# Fitting an antibody to ribosomal protein eL31

A surface where lysines and arginines mingle with nonpolar side chains and exposed backbone poses an awkward chemical problem. Covering nonpolar atoms is favorable, but it can strip water from neighboring polar groups, which then need new partners. Here that surface belongs to the large ribosomal subunit protein eL31 of Dictyostelium discoideum, and the binder is an antibody Fv.

Target sequence: MSSSEAVTREYTINLHKRLYGTTFKDRAPKAVKQVKLFAQKIMGTKDVRIDNKLNKFLWSQGIKNVPHRVRVTLSRKRNEDENATEKLYTVASLVIVKSFKGLQTKKVADN

Starting design: VH: QVQLVQSGAEVKKPGASVKVSCKASGYTFTFGAIHWVRQAPGQGLEWMGRIDTKDGKTKYAPRLQDRVTMTRDTSTSTVYMELSSLRSEDTAVYYCARMNPVDAGYWGQGTTVTVSS VL: DVVMTQSPLSLPVTLGQPASISCKSSQSLVNDDGNINLNWFQQRPGQSPRRLIYEASFRDSGVPDRFSGSGSGTDFTLKISRVEAEDVGVYYCMQNLQTPYTFGQGTRLEIK

Computed backbone of the complex, before any changes:
């Protein structure tokens, strides 16, 4: 029995390294994909949804330029549709920070 | 609930092989890797390797990579660890473990392998 | 290989008193994302290891809040605010920054 299906955590993602060697013309959509892959690995859910503010942030410098790092909140939730093929999904949301120095993974209340 | 259930204890002679099974339940088997860790009597823990259960890709500790093979069977949600050319120093308890960063790390009950002549 | 060094290796503690275990790595455990790849495990006598702490400071599900982890870079600490009888066992730190993943030597906690 899992005691914490609903889990919320903050993480920093190094987009610069994850996009190294890719062409510039597709970097914003590739950044979105990298955030999804990171969230899938961390949260163990196939279904990852990108919040609108986070998506806008990843596109904020145009399709060819992405921020080097992004701070996100990953919130895993139970899918309320009992017919869904995936029982859990994760929402990735933007956390606005001024500096990435000293940031560690934080536990946020599990709801 | 997540469970990892391992096969029973084995007694082997030097030079033989052993294959330990680890059956997973309570989660989607193809999400994440299964790791193997062993512990010789009175000793600490040694990571042996991992297998990604979705695609079967493995990473082995260099010290063991010429003797260890890990496989999975998605139809039975089971991972196997095979160690060949056994030596007396391979006597240990062998654990399978799931180490998802957010969910609790789940370990099997352990499988004692004894190598003696 | 990343070498993990624990101290002390033996830790007798009076019931109800705090305990502290140090773990040092031969290189920084902060990855390119800025996340810390350090875990703490407890192994009670005769049992499988149990993860207590992941990413240096986060308790696993079901772990009492008297356990706390701290540290970054190469220096890490596991603290038990008030030791209880059930805390007897061997404690291991482990790095998962790069393969092979490696454990510290273990710290045996005993009630004196």

Every structure and outcome below comes from computation rather than measurement. Binder positions carry H: for the heavy chain or L: for the light chain, while target residues have no prefix. Numbering runs sequentially along each chain, without an antibody numbering scheme. Each round mutates the parent, meaning the best design so far.

## Round 1: H:101 and L:36

Here two mutations are examined: P to I at position H:101, in CDR-H3, and I to N at position L:36, in CDR-L1. The starting design cannot be placed reliably on the target, so its contacts are unknown. Predicted binding is enhanced, and the double mutant becomes the parent.

H:I101 rests against K41 and I42, while L:N36 makes no lasting contact. Isoleucine plausibly suits I42 and the hydrocarbon stem of K41, though neither mutation can be credited alone.

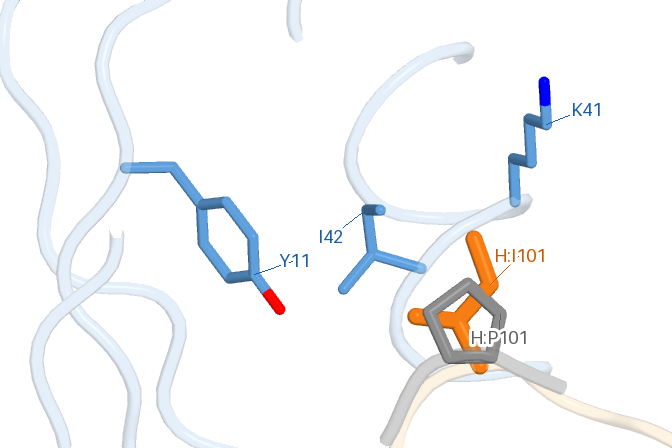
P to I at position H:101, with the old side chain gray, the new one orange, and target residues Y11, K41 and I42 blue. Dashes in these pictures mark polar contacts in a single prediction; only those that persist from model to model count as bonds in the text.

## Round 2: H:101 and L:33

This variant carries I to Q at position H:101 and D to W at position L:33. In the parent, H:I101 meets K41 and I42, while L:D33 hydrogen-bonds to the N14 backbone and forms a salt bridge with R18. Predicted affinity falls far below that of the parent, which is kept.

No dependable complex emerges. One mutation makes a nonpolar contact polar and the other trades a charge for a bulky ring, so either could be responsible.

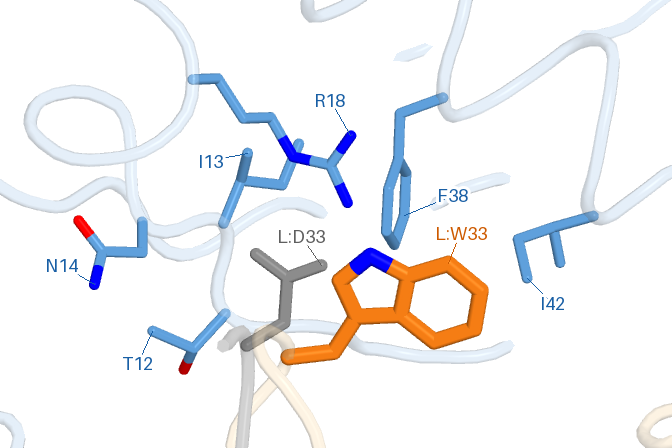
D to W at position L:33, near target residues N14, R18 and F38.

## Round 3: H:31

H:F31, in CDR-H1, lies against Q40, G44, T45 and K46. Should F to H at position H:31 be made, recognition is predicted to deteriorate, so the parent stays.

The variant's placement is too uncertain to read contacts. Perhaps a polar ring is costly to shield from water here.

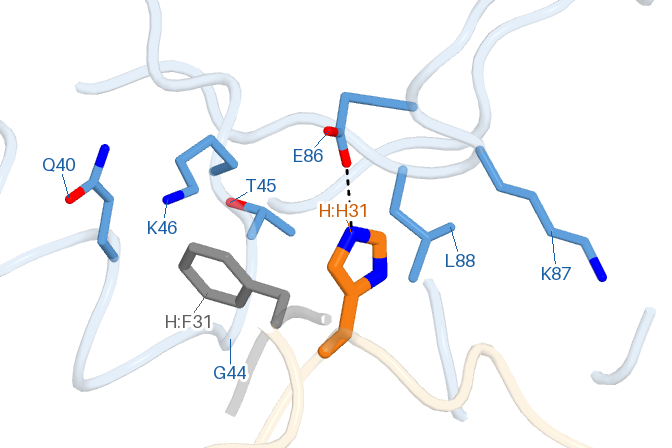
F to H at position H:31, beside target residues Q40, G44, T45 and K46.

## Round 4: H:31

F to T at position H:31 removes the same ring from Q40 and the G44 to K46 stretch. Modelled with the target, this variant is seemingly no different as a binder, and the parent stands.

H:T31 retains only K46. H:N100 gains hydrogen bonds to the M43 and G44 backbone and L:D32 meets N14, while L:F58 leaves K106 and K107. The ring appears dispensable, possibly because other contacts compensate.

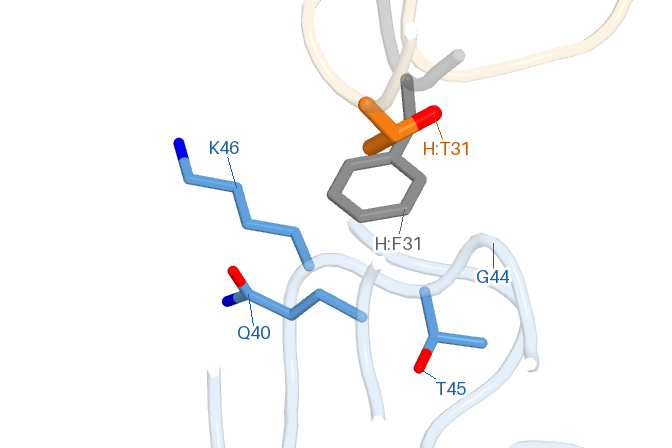
F to T at position H:31, with target residues Q40, G44, T45 and K46.

## Round 5: H:28

H:T28, in CDR-H1, only grazes E86. Once T to H at position H:28 is introduced, the binder is predicted to be neither tighter nor weaker, and the parent is retained.

Histidine likewise just brushes E86. Although some contacts shift elsewhere, this position probably lies too near the rim to matter much.

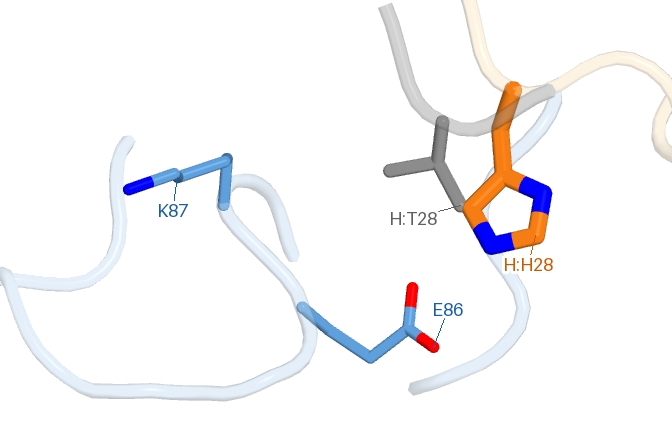
T to H at position H:28, near target residues E86 and K87.

## Round 6: H:98

Here R to Q at position H:98 is examined, replacing a CDR-H3 arginine that scarcely reaches G44. Computed binding is essentially unaffected, and the mutation is left behind.

H:Q98 has no persistent target contact. H:D52 gains a salt bridge with K41, while H:D103 loses its bridge with R76 and H:I101 exchanges I42 for G44. Such gains and losses may cancel.

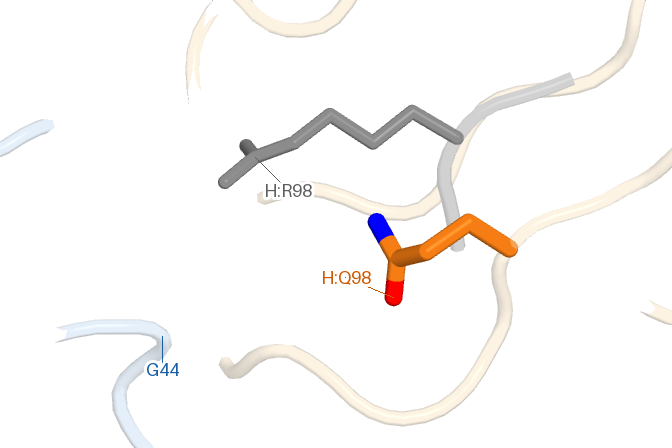
R to Q at position H:98, with target residue G44.

## Round 7: L:33

This variant has D to S at position L:33, replacing the aspartate that engages R18 and the N14 backbone. Predicted affinity drops sharply, and the parent remains.

The binder no longer settles convincingly on the target. This single mutation isolates the aspartate's importance: serine can hydrogen-bond, but probably lacks the charge and reach to serve both partners.

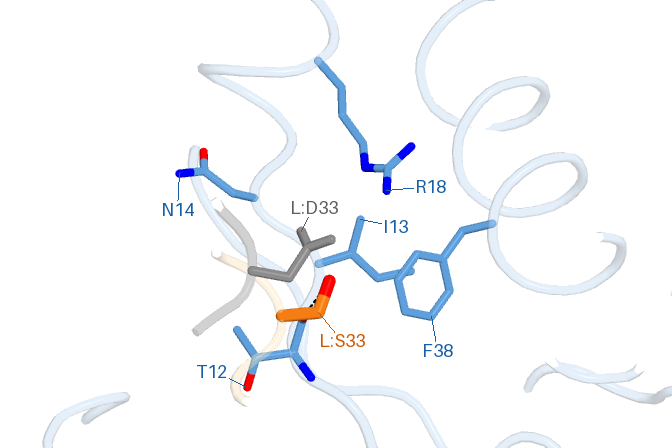
D to S at position L:33, near target residues T12, I13, N14 and R18.

## Round 8: H:31 and L:35

F to T at position H:31 is paired with N to T at position L:35. The phenylalanine lies against Q40 and G44 to K46, and the CDR-L1 asparagine hydrogen-bonds to T105. The modelled variant is seemingly a far weaker binder and is dropped.

There is no trustworthy arrangement to inspect. Since H:T31 alone is tolerated in round 4, suspicion falls on L:T35 or on the combination.

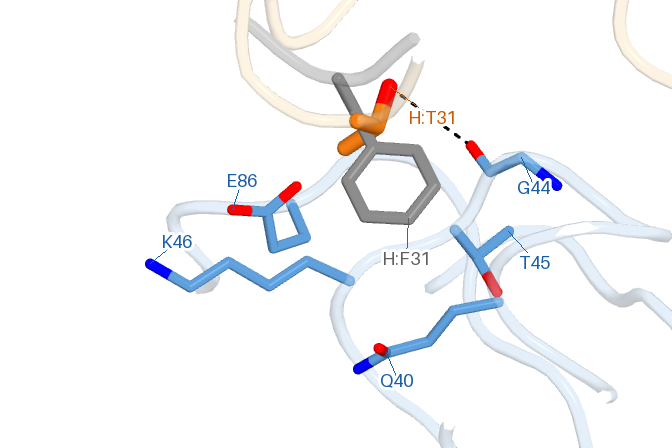
F to T at position H:31, among target residues Q40, G44, T45, K46 and E86.

## Round 9: H:102

H:V102, in CDR-H3, nestles against V7, I42 and M43. Once V to I at position H:102 is introduced, expected binding is about as tight as before, so valine stays.

Isoleucine touches the same nonpolar patch, suggesting that its extra carbon fits but adds little. CDR-L1 gains packing along T12 to N14, while L:D32 loses a salt bridge with K17.

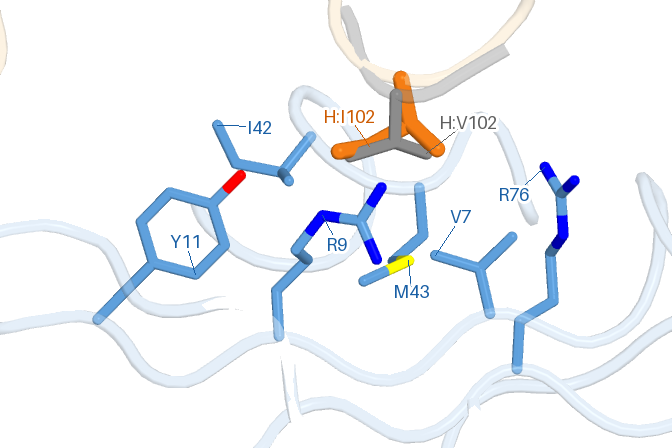
V to I at position H:102, with target residues V7, I42 and M43.

## Round 10: L:58

Here F to M at position L:58 is examined, where the CDR-L2 ring leans on T105, K106 and K107. Predicted binding is enhanced, and this variant becomes the parent.

Methionine keeps those partners, and L:E55 now also presses against T105. A flexible nonpolar chain may follow this target loop better than a rigid ring does, leaving room for the nearby glutamate.

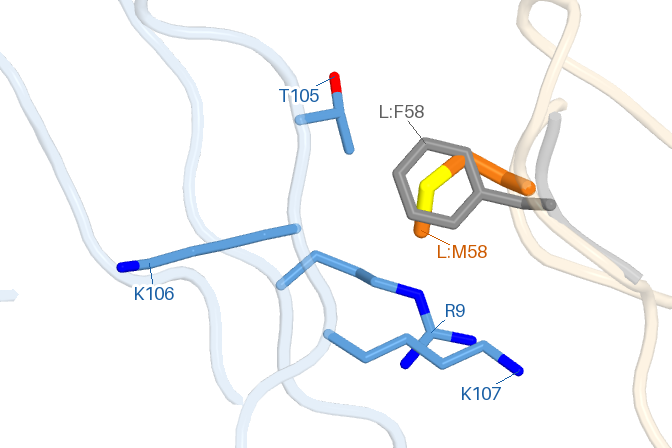
F to M at position L:58, beside target residues T105, K106 and K107.

## Round 11: H:102

This variant carries V to F at position H:102. In the current parent, valine contacts V7, I42 and M43, and its backbone hydrogen-bonds to that of I42. Computed affinity decreases, so the parent is kept.

Phenylalanine additionally reaches R9 and Y11, but the backbone bond disappears and L:E55 loses its hydrogen bond and packing with Y11. The ring probably crowds the site, so touching more residues need not mean a better fit.

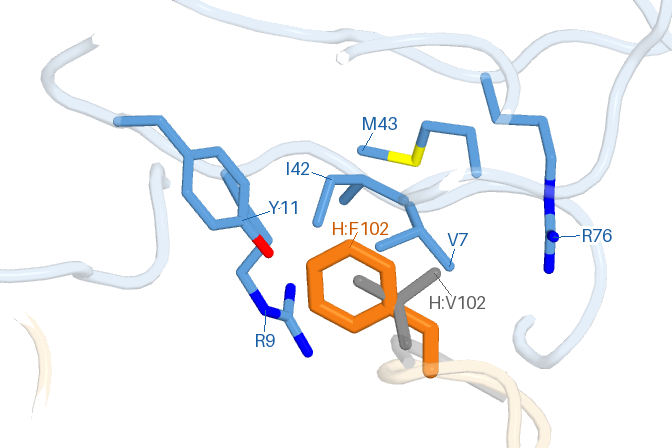
V to F at position H:102, among target residues V7, R9, Y11, I42 and M43.

## Round 12: H:100

H:N100, in CDR-H3, skims the stretch from K41 to G44. Should N to M at position H:100 be made, recognition is predicted to improve slightly, which makes this the new parent.

Methionine has only a glancing contact with G44. The contacts do not explain the small gain.

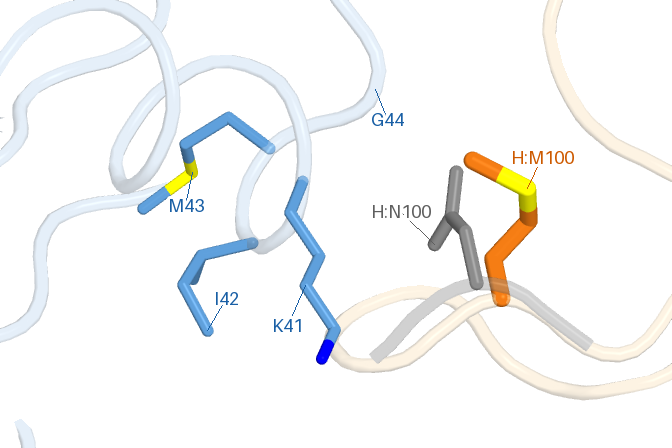
N to M at position H:100, near target residues K41, I42, M43 and G44.

## Round 13: H:31

F to Y at position H:31 adds a hydroxyl to a ring that now rests on G44 and T45. Modelled in complex, the variant is seemingly a weaker binder and is not carried forward.

Tyrosine keeps those contacts, adds K46 and E86, and hydrogen-bonds to the K46 backbone, so the contacts alone do not account for the loss. As with histidine, taking a polar ring out of water may cost more than it returns.

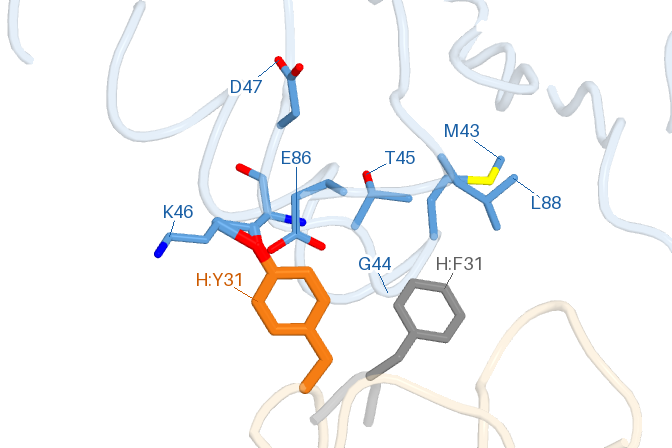
F to Y at position H:31, with target residues G44, T45, K46 and E86.

## Round 14: L:58

L:M58 currently lies against T105 and K107. Once M to F at position L:58 restores the original ring, the binder is predicted to become weaker, so methionine stays.

Phenylalanine adds K106, but L:E55 loses its hydrogen bond and packing with T105. This mirrors round 10 and supports the idea that methionine helps by accommodating the glutamate.

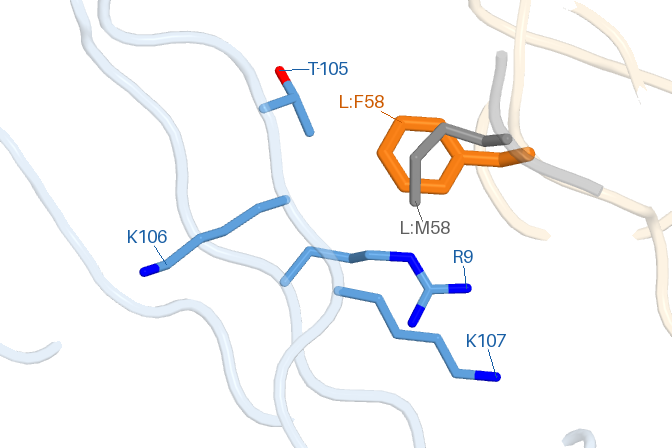
M to F at position L:58, beside target residues T105, K106 and K107.

## Round 15: L:35

Here N to T at position L:35 is examined alone, replacing the asparagine that hydrogen-bonds to T105. Predicted binding is greatly diminished, and the parent stands.

The variant finds no reliable position on the target. Threonine's shorter, branched side chain probably cannot reproduce the amide's bonding geometry, and this mutation could suffice to explain round 8.

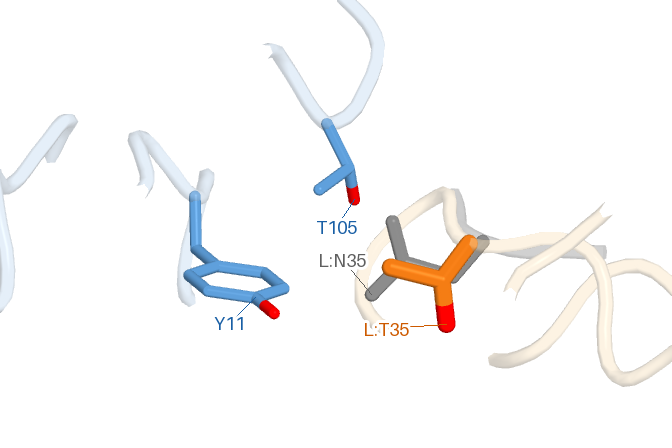
N to T at position L:35, near target residues Y11 and T105.

## Round 16: H:102

This variant places V to I at position H:102 in the updated parent, where valine still meets V7, I42 and M43. Predicted affinity roughly matches that of the parent, which is retained.

Isoleucine covers the same patch. CDR-L1 again gains packing along T12 to N14, while H:I101 loses K41. The site appears to accept either branched side chain.

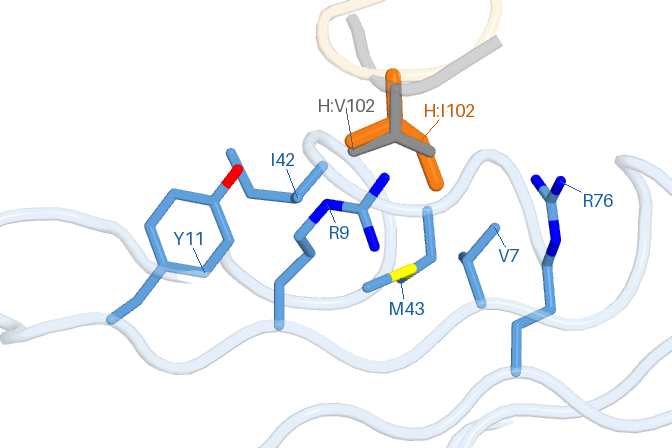
V to I at position H:102, with target residues V7, I42 and M43.

## Round 17: H:28 and H:31

The mutations are T to E at position H:28, which has no stable target contact, and F to W at position H:31, which rests on G44 and T45. Should both be made, recognition is expected to continue essentially unaltered, so the parent stays.

H:E28 remains unengaged, and H:W31 contacts L88 instead. H:M100 settles onto G44, while L:D32 and L:N36 gain hydrogen bonds to R69 and Q104, respectively. These shifts may offset the lost ring contacts, but the two mutations' effects cannot be separated.

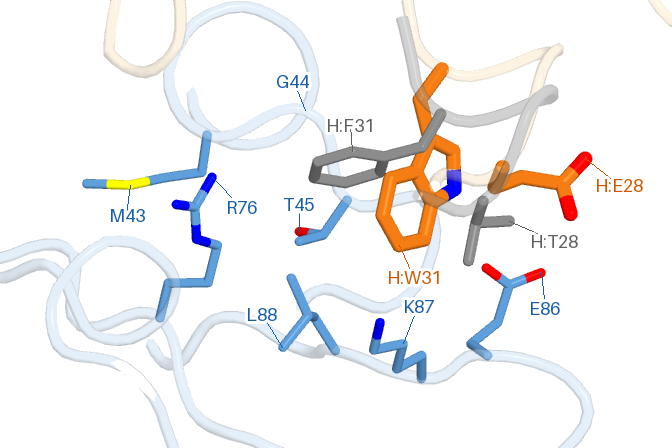
T to E at position H:28 and F to W at position H:31, near target residues G44, T45, E86 and L88.

## What this target wants

The best design overall is the one from round 12. It carries P to I at position H:101, I to N at position L:36, F to M at position L:58 and N to M at position H:100. It is predicted to bind far better than the start, though confidence in its modelled interface is only moderate.

Final design: VH: QVQLVQSGAEVKKPGASVKVSCKASGYTFTFGAIHWVRQAPGQGLEWMGRIDTKDGKTKYAPRLQDRVTMTRDTSTSTVYMELSSLRSEDTAVYYCARMMIVDAGYWGQGTTVTVSS VL: DVVMTQSPLSLPVTLGQPASISCKSSQSLVNDDGNNNLNWFQQRPGQSPRRLIYEASMRDSGVPDRFSGSGSGTDFTLKISRVEAEDVGVYYCMQNLQTPYTFGQGTRLEIK

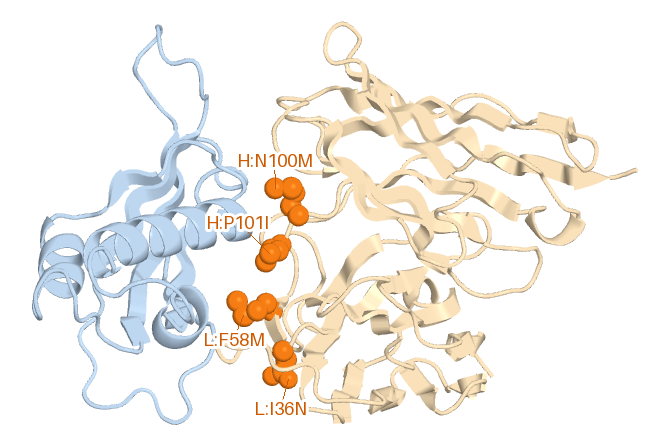
The whole final complex, with the target pale blue, the binder pale orange, and side chains that differ from the start as orange spheres.

On the light chain, the predictions favor precise polar partners: aspartate at L:33 for R18 and the N14 backbone, and asparagine at L:35 for T105. Even modest changes, to serine and threonine respectively, bring large predicted losses. Flexible methionine is preferred to phenylalanine at L:58, probably because it lets L:E55 engage T105 as well as Y11.

On the heavy chain, the predictions favor branched nonpolar side chains around I42. Valine or isoleucine suits H:102, against V7, I42 and M43, whereas phenylalanine is best avoided there. Isoleucine at H:101 fits K41 and I42, although that position is never changed alone, and methionine at H:100 offers a slight, unexplained advantage. H:31 accepts phenylalanine, threonine or, alongside H:E28, tryptophan, but histidine and tyrosine are disfavored. The mutations tried at H:28 and H:98 make little difference.

The modelled interface also pairs H:D103 with R76, L:Y54 with R9, and L:D32 with N14 and K17, none of them tested by direct mutation. Overall, the predictions favor compact nonpolar contacts beside well-matched polar ones, and disfavor added bulk that disturbs existing hydrogen bonds.